# Changing a nanobody against a tRNA ligase domain protein

The target is a His/Gly/Thr/Pro-type tRNA ligase C-terminal domain-containing protein from Gammaproteobacteria.

Target sequence: MLPEWIHPLPVAIATVDESVINYADTLVDLLRLADLHVLTDHSNSSVARKIKRFHQMKIPNILLVGEQEMKTHQVALRRGKSVTTIEKTKLVEQLLAYRNV

Starting nanobody, numbered sequentially along the chain: EVQLVESGGGLVQPGGSLRLSCAASGRTYNIVIMGWYRQAPGKGRELVAGIIAAGGRTGYADSVKGRFTISRDNAKNTLYLQMNSLRPEDTAVYYCAFLVVFDDDGVLSLRVYWGQGTLVTVSS

The predicted pose of the binder on its target:
């Protein structure tokens, strides 16, 4: 489990459609193994609506997963207006690097 | 697999200094967190200091803040612990640990690797 000093930020994951849910769940499983607080939206709502809901909930880290991300073994990380593409094996360390105080 | 080897322990007088090293070999990419832990006789293993691989943010146990400094050399996959102003209560076996992400054919996992430990004795 994570050391107490880390205090990881919550993360949400939004899937484009049902074809990527299994891939997204491998990421959710990894994040939960790393003791991060993960929220998911696998509903049939549009990605834009999922992002809006997570922004309204004040979630600082929003992961976007579509078919392109699945094929390339990546995930898109949205923080505010900024979007960064991250390799799936670098996701945990990158999320832990951020700290809002 | 990842192999960790600590060095630099020994006998030192109170107020003295030691520098511990932890050399990592094997599959050392995708390291998430590196840390130093210690275990005194009759006690559980406790965190001393940690560092996050991305961005290098560090954390320390309250008992060592201001006296110990964790650092790393990415090129050598080596983790260090500079221990200053040592006290008898710092006497323990010190272990390094790495948290590593593995991708085994799409199955992602986290594994913790431990070194064998190096003894630090602080005594007059």
């Amino acid at each position: 489990m994570l050391p107490e000093w880390i205090h990881p930020l919550p993360v949400a994951i939004a899937t484009v459609d049902e074809s990527v849910i299994n891939y997204a769940d491998t990421l959710v499983d990894l994040l939960r193994l790393a003791d991060l607080h993960v929220l998911t939206d696998h509903s049939n709502s549009s990605v834009a609506r999922k992002i809006k809901r997570f922004h309204q909930m004040k979630i600082p880290n929003i992961l976007l997963v579509g078919e392109q991300e699945m094929k390339t073994h990546q995930v898109a990380l949205r923080r505010g207006k900024s979007v960064t593409t991250i390799e799936k094996t670098k996701l945990v360390e990158q999320l832990l690097a951020y700290r809002n105080v | 697999e990842v192999q960790l080897v600590e060095s630099g322990g020994g006998l030192v007088q109170p107020g003295g200094s030691l520098r511990l090293s932890c050399a990592a070999s094997g599959r050392t990419y995708n390291i998430v967190i590196m840390g130093w832990y210690r275990q005194a006789p009759g006690k559980g293993r406790e965190l001393v200091a940690g560092i996050i691989a991305a961005g290098g943010r560090t954390g320390y146990a309250d008992s060592v803040k201001g006296r110990f400094t964790i650092s790393r050399d990415n090129a050598k996959n080596t983790l260090y612990l500079q221990m200053n102003s040592l006290r008898p209560e710092d006497t323990a076996v010190y272990y390094c640990a790495f948290l590593v992400v593995f991708d085994d054919d799409g199955v992602l996992s986290l594994r913790v690797y431990w070194g064998q430990g190096t003894l630090v004795t602080v005594s007059s």

All structures and outcomes here are computed rather than measured, and each shift in binding reflects how a structure prediction model judges that variant's interface.

## Round 1: serine 109 to isoleucine

If you changed serine 109 to isoleucine in the binder, what would you anticipate for binding?

A large predicted decline. Ser109, in CDR3, only brushes the target's Leu30, but with isoleucine the model cannot place the binder reliably. A bulky, branched residue may disturb the loop between Leu108 and Leu110, which both rest on that target leucine. The starting design remains the template, the best design so far, on which the next change is made.

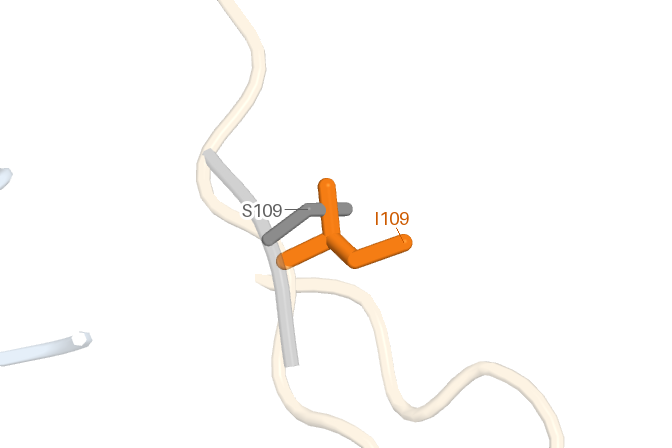
Serine 109 to isoleucine, with the old side chain gray and the new one orange; target residues, blue in these close-ups, are too distant to appear here. Each close-up shows one of several predicted models, with close polar atoms joined by dashes; the description keeps to bonds found in a majority of the models.

## Round 2: valine 107 to threonine

Is the valine 107 to threonine variant better, worse or the same as the template?

About the same, as predicted. Neither residue at this CDR3 position keeps a steady contact with the target, which probably explains why a hydroxyl can replace a methyl group. Elsewhere, the binder's Ala54 gains a contact with the target's Gln94, to no clear benefit. Valine stays.

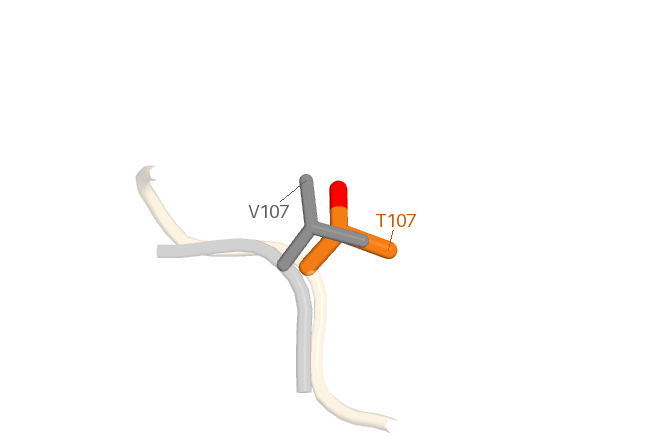
Valine 107 to threonine, with no target residue near enough to draw.

## Round 3: isoleucine 52 to threonine, arginine 57 to serine

Does changing isoleucine 52 to threonine and arginine 57 to serine leave binding unchanged?

No, predicted binding drops sharply, with no dependable pose. In the template's CDR2, Ile52 nestles against the target's Trp5, Ile6 and Leu96. Arg57 lies along the target's Trp5 and Arg99 and hydrogen bonds to its Leu96 backbone. Two smaller polar residues probably leave this largely hydrophobic patch poorly covered, though their effects cannot be separated. Neither is kept.

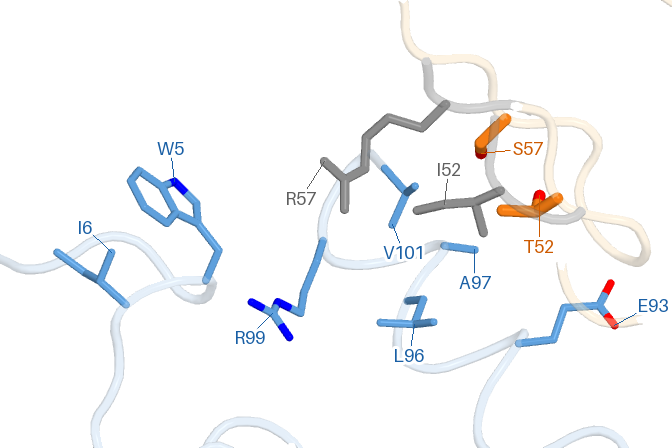
Isoleucine 52 to threonine and arginine 57 to serine, with target residues including Trp5, Ile6, Leu96 and Arg99.

## Round 4: glycine 59 to threonine, serine 109 to glycine

Would changing glycine 59 to threonine and serine 109 to glycine strengthen the binder's grip?

No, the modelled grip is much weaker, and the binder's placement becomes uncertain. Gly59 in CDR2 grazes the target's Trp5, as Ser109 does its Leu30. Threonine might crowd the tryptophan, or glycine might loosen CDR3, but these light contacts do not settle which. The template stands.

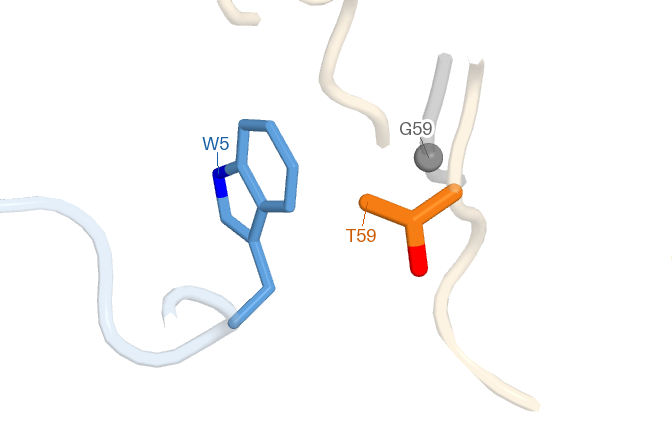
Glycine 59 to threonine, beside the target's Trp5.

## Round 5: isoleucine 31 to methionine

By your best estimate, does isoleucine 31 to methionine strengthen, weaken or preserve binding?

It preserves binding, by this computed estimate. Both hydrophobic side chains at this CDR1 position make only glancing contact with the target's Glu93. The neighboring Asn30 loses its hydrogen bond to the target's Lys90 without an evident cost. Isoleucine is retained.

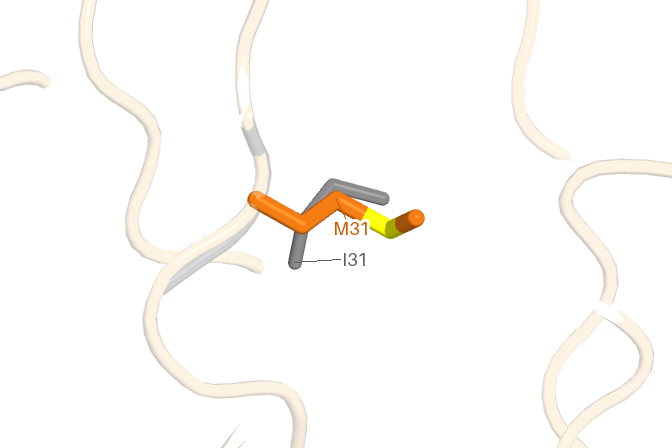
Isoleucine 31 to methionine, with no target residue in drawing range.

## Round 6: arginine 57 to isoleucine, leucine 108 to methionine

Should I expect arginine 57 to isoleucine with leucine 108 to methionine to leave binding intact, or change it?

Expect a change, much for the worse, with no trustworthy pose. Isoleucine cannot supply Arg57's side-chain hydrogen bond to the target's Leu96 backbone. In CDR3, the more flexible methionine may fit less snugly where Leu108 meets the target's Leu30 and Lys88. Either could be responsible, and both are dropped.

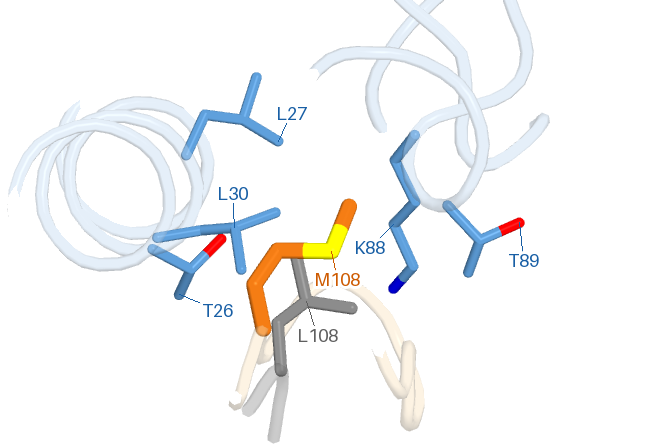
Leucine 108 to methionine, with the variant laid onto the template's pose near the target's Thr26, Leu27, Leu30, Lys88 and Thr89.

## Round 7: isoleucine 51 to leucine, arginine 57 to lysine

If you tried isoleucine 51 to leucine together with arginine 57 to lysine, what would you anticipate?

A steep predicted decline, and the model finds no convincing placement. Ile51 in CDR2 has only slight contact with the target's Trp5. Lysine keeps Arg57's charge but lacks its flat guanidinium group, which suits both lying against rings and donating hydrogen bonds. That may be the loss, although Leu51 could also upset the loop. The template is unchanged.

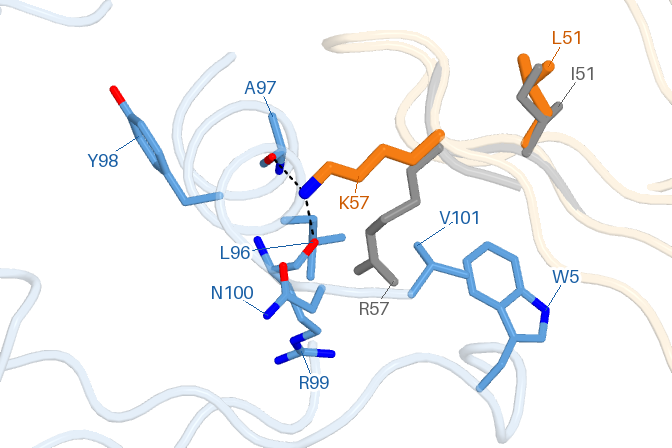
Isoleucine 51 to leucine and arginine 57 to lysine, with the target's Trp5 and its stretch from Leu96 to Val101.

## Round 8: isoleucine 31 to lysine

Is the isoleucine 31 to lysine variant better, worse or the same as the template?

Worse, in the prediction. Lysine might seem a natural partner for the target's Glu93, yet it only skims that residue, as isoleucine does, and forms no salt bridge. The binder's Asn30 gains contact with the target's Thr89, and the Gly106 backbone bonds to the target's Lys88, so the contacts do not explain the decline. Since methionine is tolerated, position 31 may prefer an uncharged, hydrophobic residue. Isoleucine stays.

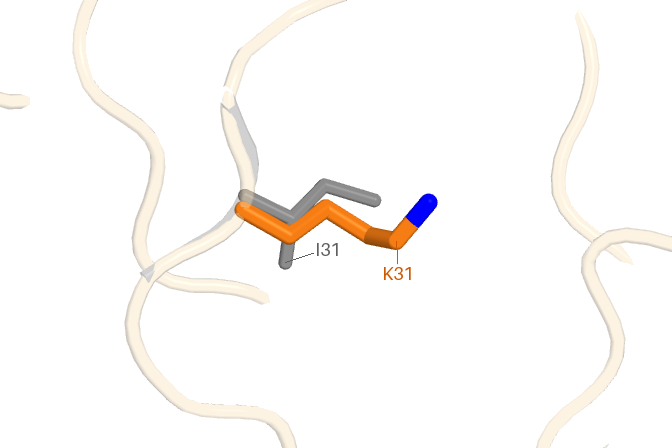
Isoleucine 31 to lysine, with no target residue close enough to show.

## Round 9: glycine 50 to threonine

Does glycine 50 to threonine leave binding unchanged?

No, computed binding falls a long way, and the pose becomes unreliable. Gly50, at the start of CDR2, lightly touches the target's Trp5. Having no side chain, it probably leaves room for the tryptophan ring that a branched threonine would take away. Glycine is kept.

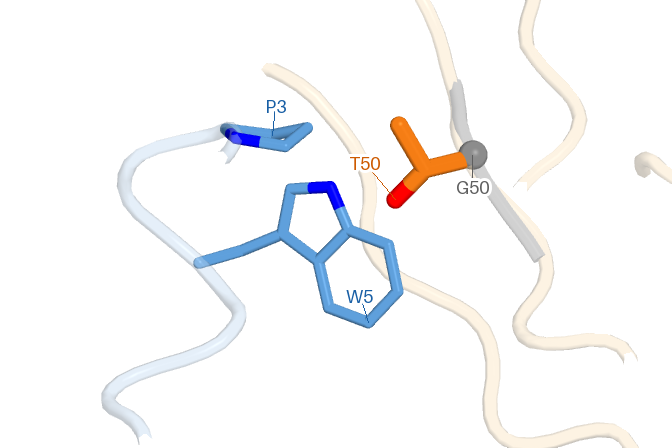
Glycine 50 to threonine, with the variant laid onto the template's pose beside the target's Pro3 and Trp5.

## Round 10: alanine 53 to serine, valine 112 to glycine

Would alanine 53 to serine with valine 112 to glycine strengthen the grip?

Yes, it strengthens predicted binding. Ser53 in CDR2 brushes the target's Glu93 just as alanine does, and position 112 in CDR3 has no steady target contact either way. The contacts offer no explanation. The loops may settle more favorably, but neither change can be credited alone. Both enter the new template.

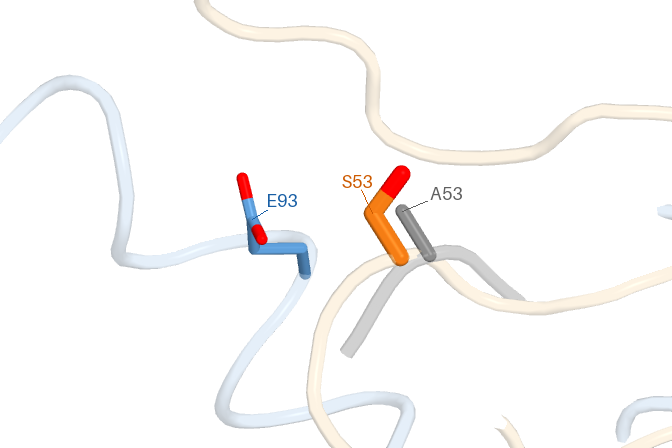
Alanine 53 to serine, near the target's Glu93.

## Round 11: arginine 57 to asparagine

What is your best estimate: does arginine 57 to asparagine strengthen, weaken or preserve binding?

It weakens binding greatly, by this computed estimate. Asparagine only grazes the target's Trp5 and Ala97, giving up arginine's close fit against Trp5 and Arg99 and its bond to the Leu96 backbone. Removing the like charge near Arg99 does not compensate, nor does a new contact between the binder's Ile33 and the target's Pro3. This lone change suggests that losing arginine also hurts in rounds 3, 6 and 7. Arg57 stays.

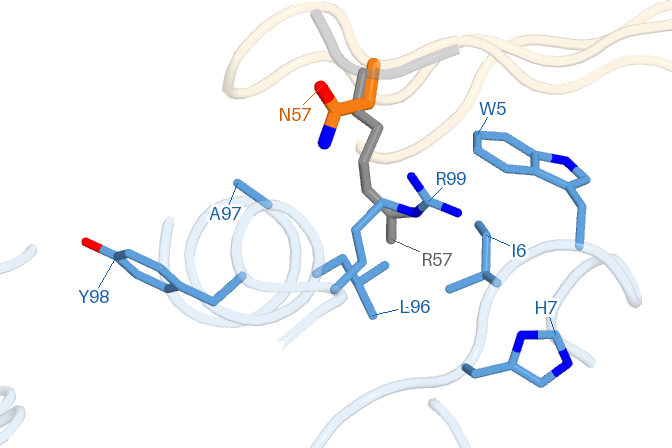
Arginine 57 to asparagine, with target residues including Trp5, Leu96, Ala97 and Arg99.

## Round 12: isoleucine 33 to leucine

Should I expect isoleucine 33 to leucine to leave binding intact, or change it?

Expect a change for the better. In CDR1, Ile33 rests against the target's Ile6 and Leu96. Leucine keeps Ile6 and trades Leu96 for Pro3 and Trp5, while the binder's Arg57 gains a hydrogen bond to the target's Ile6 backbone. Branching one carbon farther out appears to suit this nonpolar N-terminal patch. Leu33 joins the template.

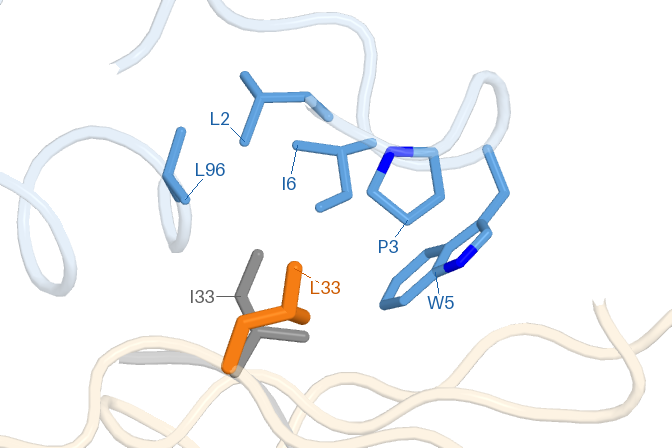
Isoleucine 33 to leucine, among the target's Leu2, Pro3, Trp5, Ile6 and Leu96.

## Round 13: leucine 99 to aspartate, aspartate 103 to isoleucine

If you tried leucine 99 to aspartate and aspartate 103 to isoleucine, what outcome would you anticipate?

A large predicted decline, leaving no credible pose. Both positions are in CDR3. Leu99 lightly touches the target's Met1 and Leu2, where a charge may be unwelcome. Asp103 forms a salt bridge with the target's Lys88, which isoleucine cannot do. The share of each is unknown, and neither is carried forward.

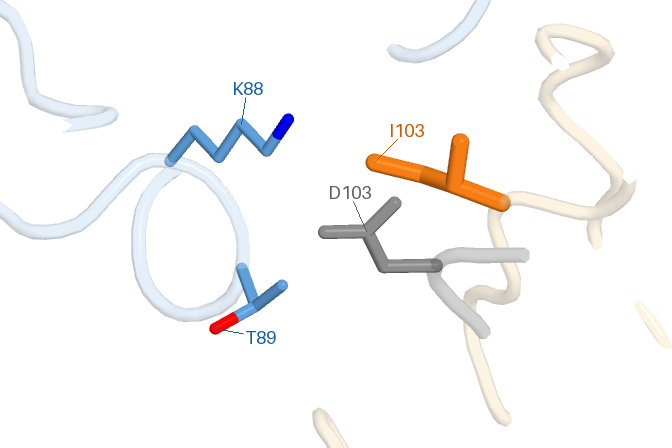
Aspartate 103 to isoleucine, with the variant laid onto the template's pose by the target's Lys88 and Thr89.

## Round 14: tyrosine 29 to aspartate

Is the tyrosine 29 to aspartate variant better, worse or the same as the template?

Better, according to the model. Tyr29 in CDR1 has no lasting contact with the target, whereas Asp29 hydrogen bonds through its backbone to the target's Lys90. No salt bridge appears, so the smaller, acidic residue may help by letting the loop approach the lysine. Asp29 becomes part of the template.

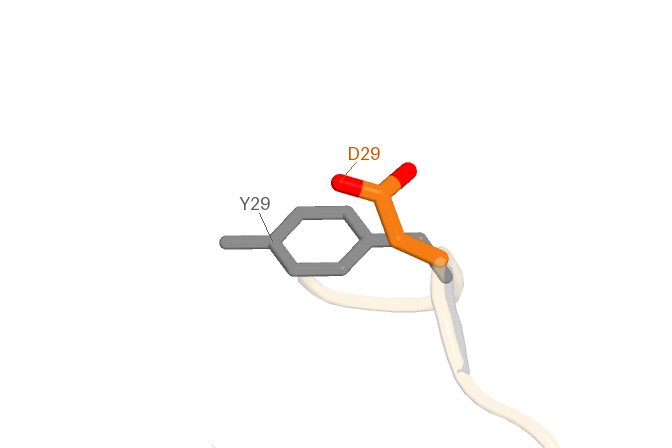
Tyrosine 29 to aspartate, with no target residue near enough to be drawn.

## Round 15: glycine 50 to alanine

Does glycine 50 to alanine leave binding unchanged?

No, predicted binding goes down. Where glycine just touches the target's Trp5, alanine presses against Pro3 and Trp5, and the binder's Leu47 also reaches Pro3. But Leu33 loses its contact with Trp5, and Arg57 loses its bonds to the target's Ile6 and Leu96 backbones. Even a methyl group seems to displace this patch, consistent with the larger loss for threonine. Gly50 remains.

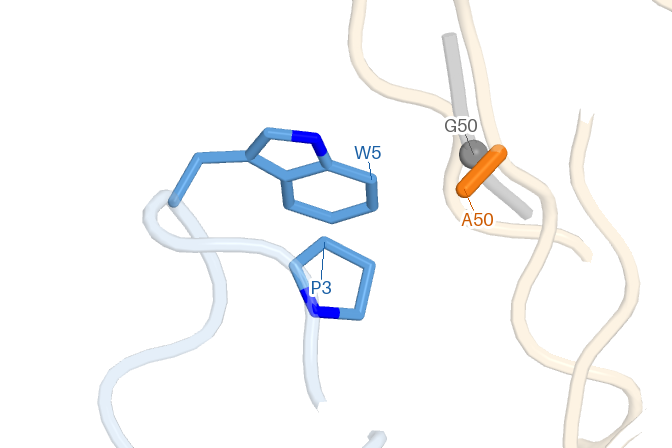
Glycine 50 to alanine, next to the target's Pro3 and Trp5.

## Round 16: alanine 54 to valine

Would alanine 54 to valine strengthen the binder's grip?

No, it weakens the modelled grip. In the template's CDR2, Ala54 sits against the target's Glu93 and hydrogen bonds to it through its own backbone. Valine touches Glu93 and Ala97 but loses that bond, perhaps because its bulk holds the loop away. A new bond from the binder's Arg57 to the target's Trp5 backbone does not make up the difference. Alanine is kept.

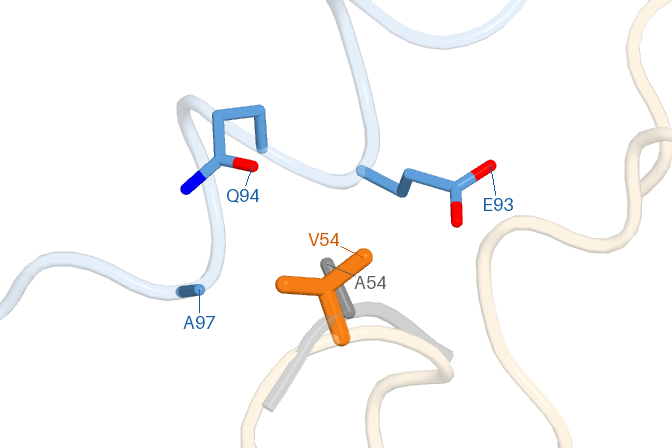
Alanine 54 to valine, with the target's Glu93, Gln94 and Ala97.

## Round 17: aspartate 103 to asparagine, leucine 108 to serine

Could you estimate whether aspartate 103 to asparagine with leucine 108 to serine strengthens, weakens or preserves binding?

The pair weakens it severely, by this computed estimate, and the binder adopts a different pose. Asp103's salt bridge to the target's Lys88 and contact with Thr89 disappear, as does Leu108's fit against Leu30 and Lys88. Instead, Asn103 bonds to the target's Thr40, while Ser108 touches Leu39 and bonds to Thr40 and Arg53. Removing a charge and a hydrophobic anchor together probably frees CDR3 from its original site. Both changes are discarded.

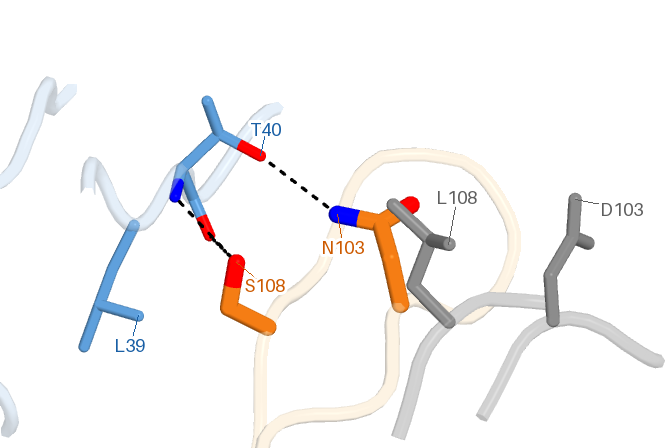
Aspartate 103 to asparagine and leucine 108 to serine, with the old binder laid onto the new pose near the target's Leu39 and Thr40.

## Round 18: serine 53 to leucine, glycine 106 to asparagine

Should I expect serine 53 to leucine with glycine 106 to asparagine to leave binding intact, or change it?

Expect a change, far for the worse. Leu53, like serine, only skims the target's Glu93. In CDR3, Gly106 brushes the target's Thr26 and Lys88, and asparagine adds a hydrogen bond to Lys88. Meanwhile the binder's Leu33 loses the target's Trp5, and Arg57 exchanges its bond to the Ile6 backbone for one to the Trp5 backbone. Either change might shift the fit around the tryptophan, and neither is kept.

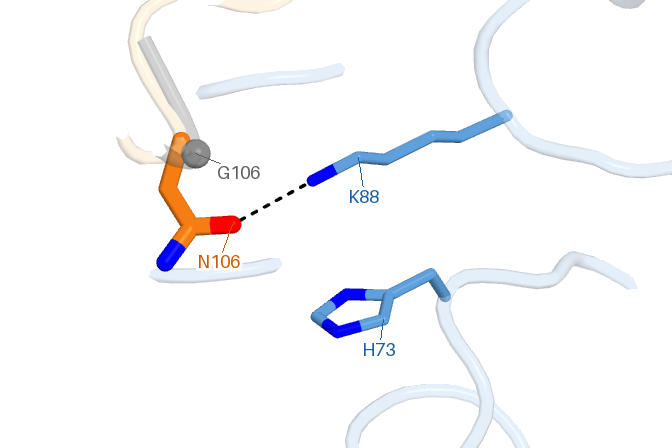
Glycine 106 to asparagine, with the target's His73 and Lys88.

## What does this target want from a binder?

The best design is the template from round 14. It carries tyrosine 29 to aspartate, isoleucine 33 to leucine, alanine 53 to serine and valine 112 to glycine. Its interface is modelled with confidence, and it is predicted to bind far better than the start.

Final sequence: EVQLVESGGGLVQPGGSLRLSCAASGRTDNIVLMGWYRQAPGKGRELVAGIISAGGRTGYADSVKGRFTISRDNAKNTLYLQMNSLRPEDTAVYYCAFLVVFDDDGVLSLRGYWGQGTLVTVSS

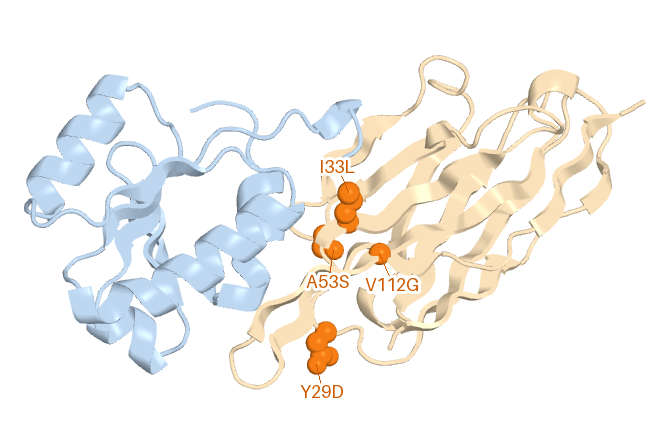
The whole final complex, with the target pale blue, the binder pale orange and the side chains that differ from the start as orange spheres.

At the target's Pro3, Trp5, Ile6 and Leu96, the predictions favor aliphatic side chains, namely the binder's Leu33 and Ile52, with glycine at 50 apparently leaving room. They also favor arginine at 57, which lies against Trp5 and bonds to the Ile6 and Leu96 backbones despite the like charge of the target's Arg99.

Along the target's helix that begins at Lys88, the favored design mixes polar and small hydrophobic residues. Its Asp103 pairs with Lys88, Asn30 bonds to Thr89 and Lys90, and the Asp29 backbone bonds to Lys90. Its Val32 covers Val92 and Glu93, and a small Ala54 fits against Glu93. On the neighboring helix, the binder's Val101 and Leu108 meet the target's Leu30, and Leu110 meets Leu33 and Ala34. Support for Asp103 and Leu108 comes only from paired changes, and Asn30, Val32, Val101 and Leu110 are never varied.

The predictions argue against replacing Arg57, enlarging positions 50 or 54, putting lysine at 31 or isoleucine at 109, and stripping CDR3 of its charged and hydrophobic anchors. They give no reason to prize a new contact for its own sake, since several variants gain one and still fare worse.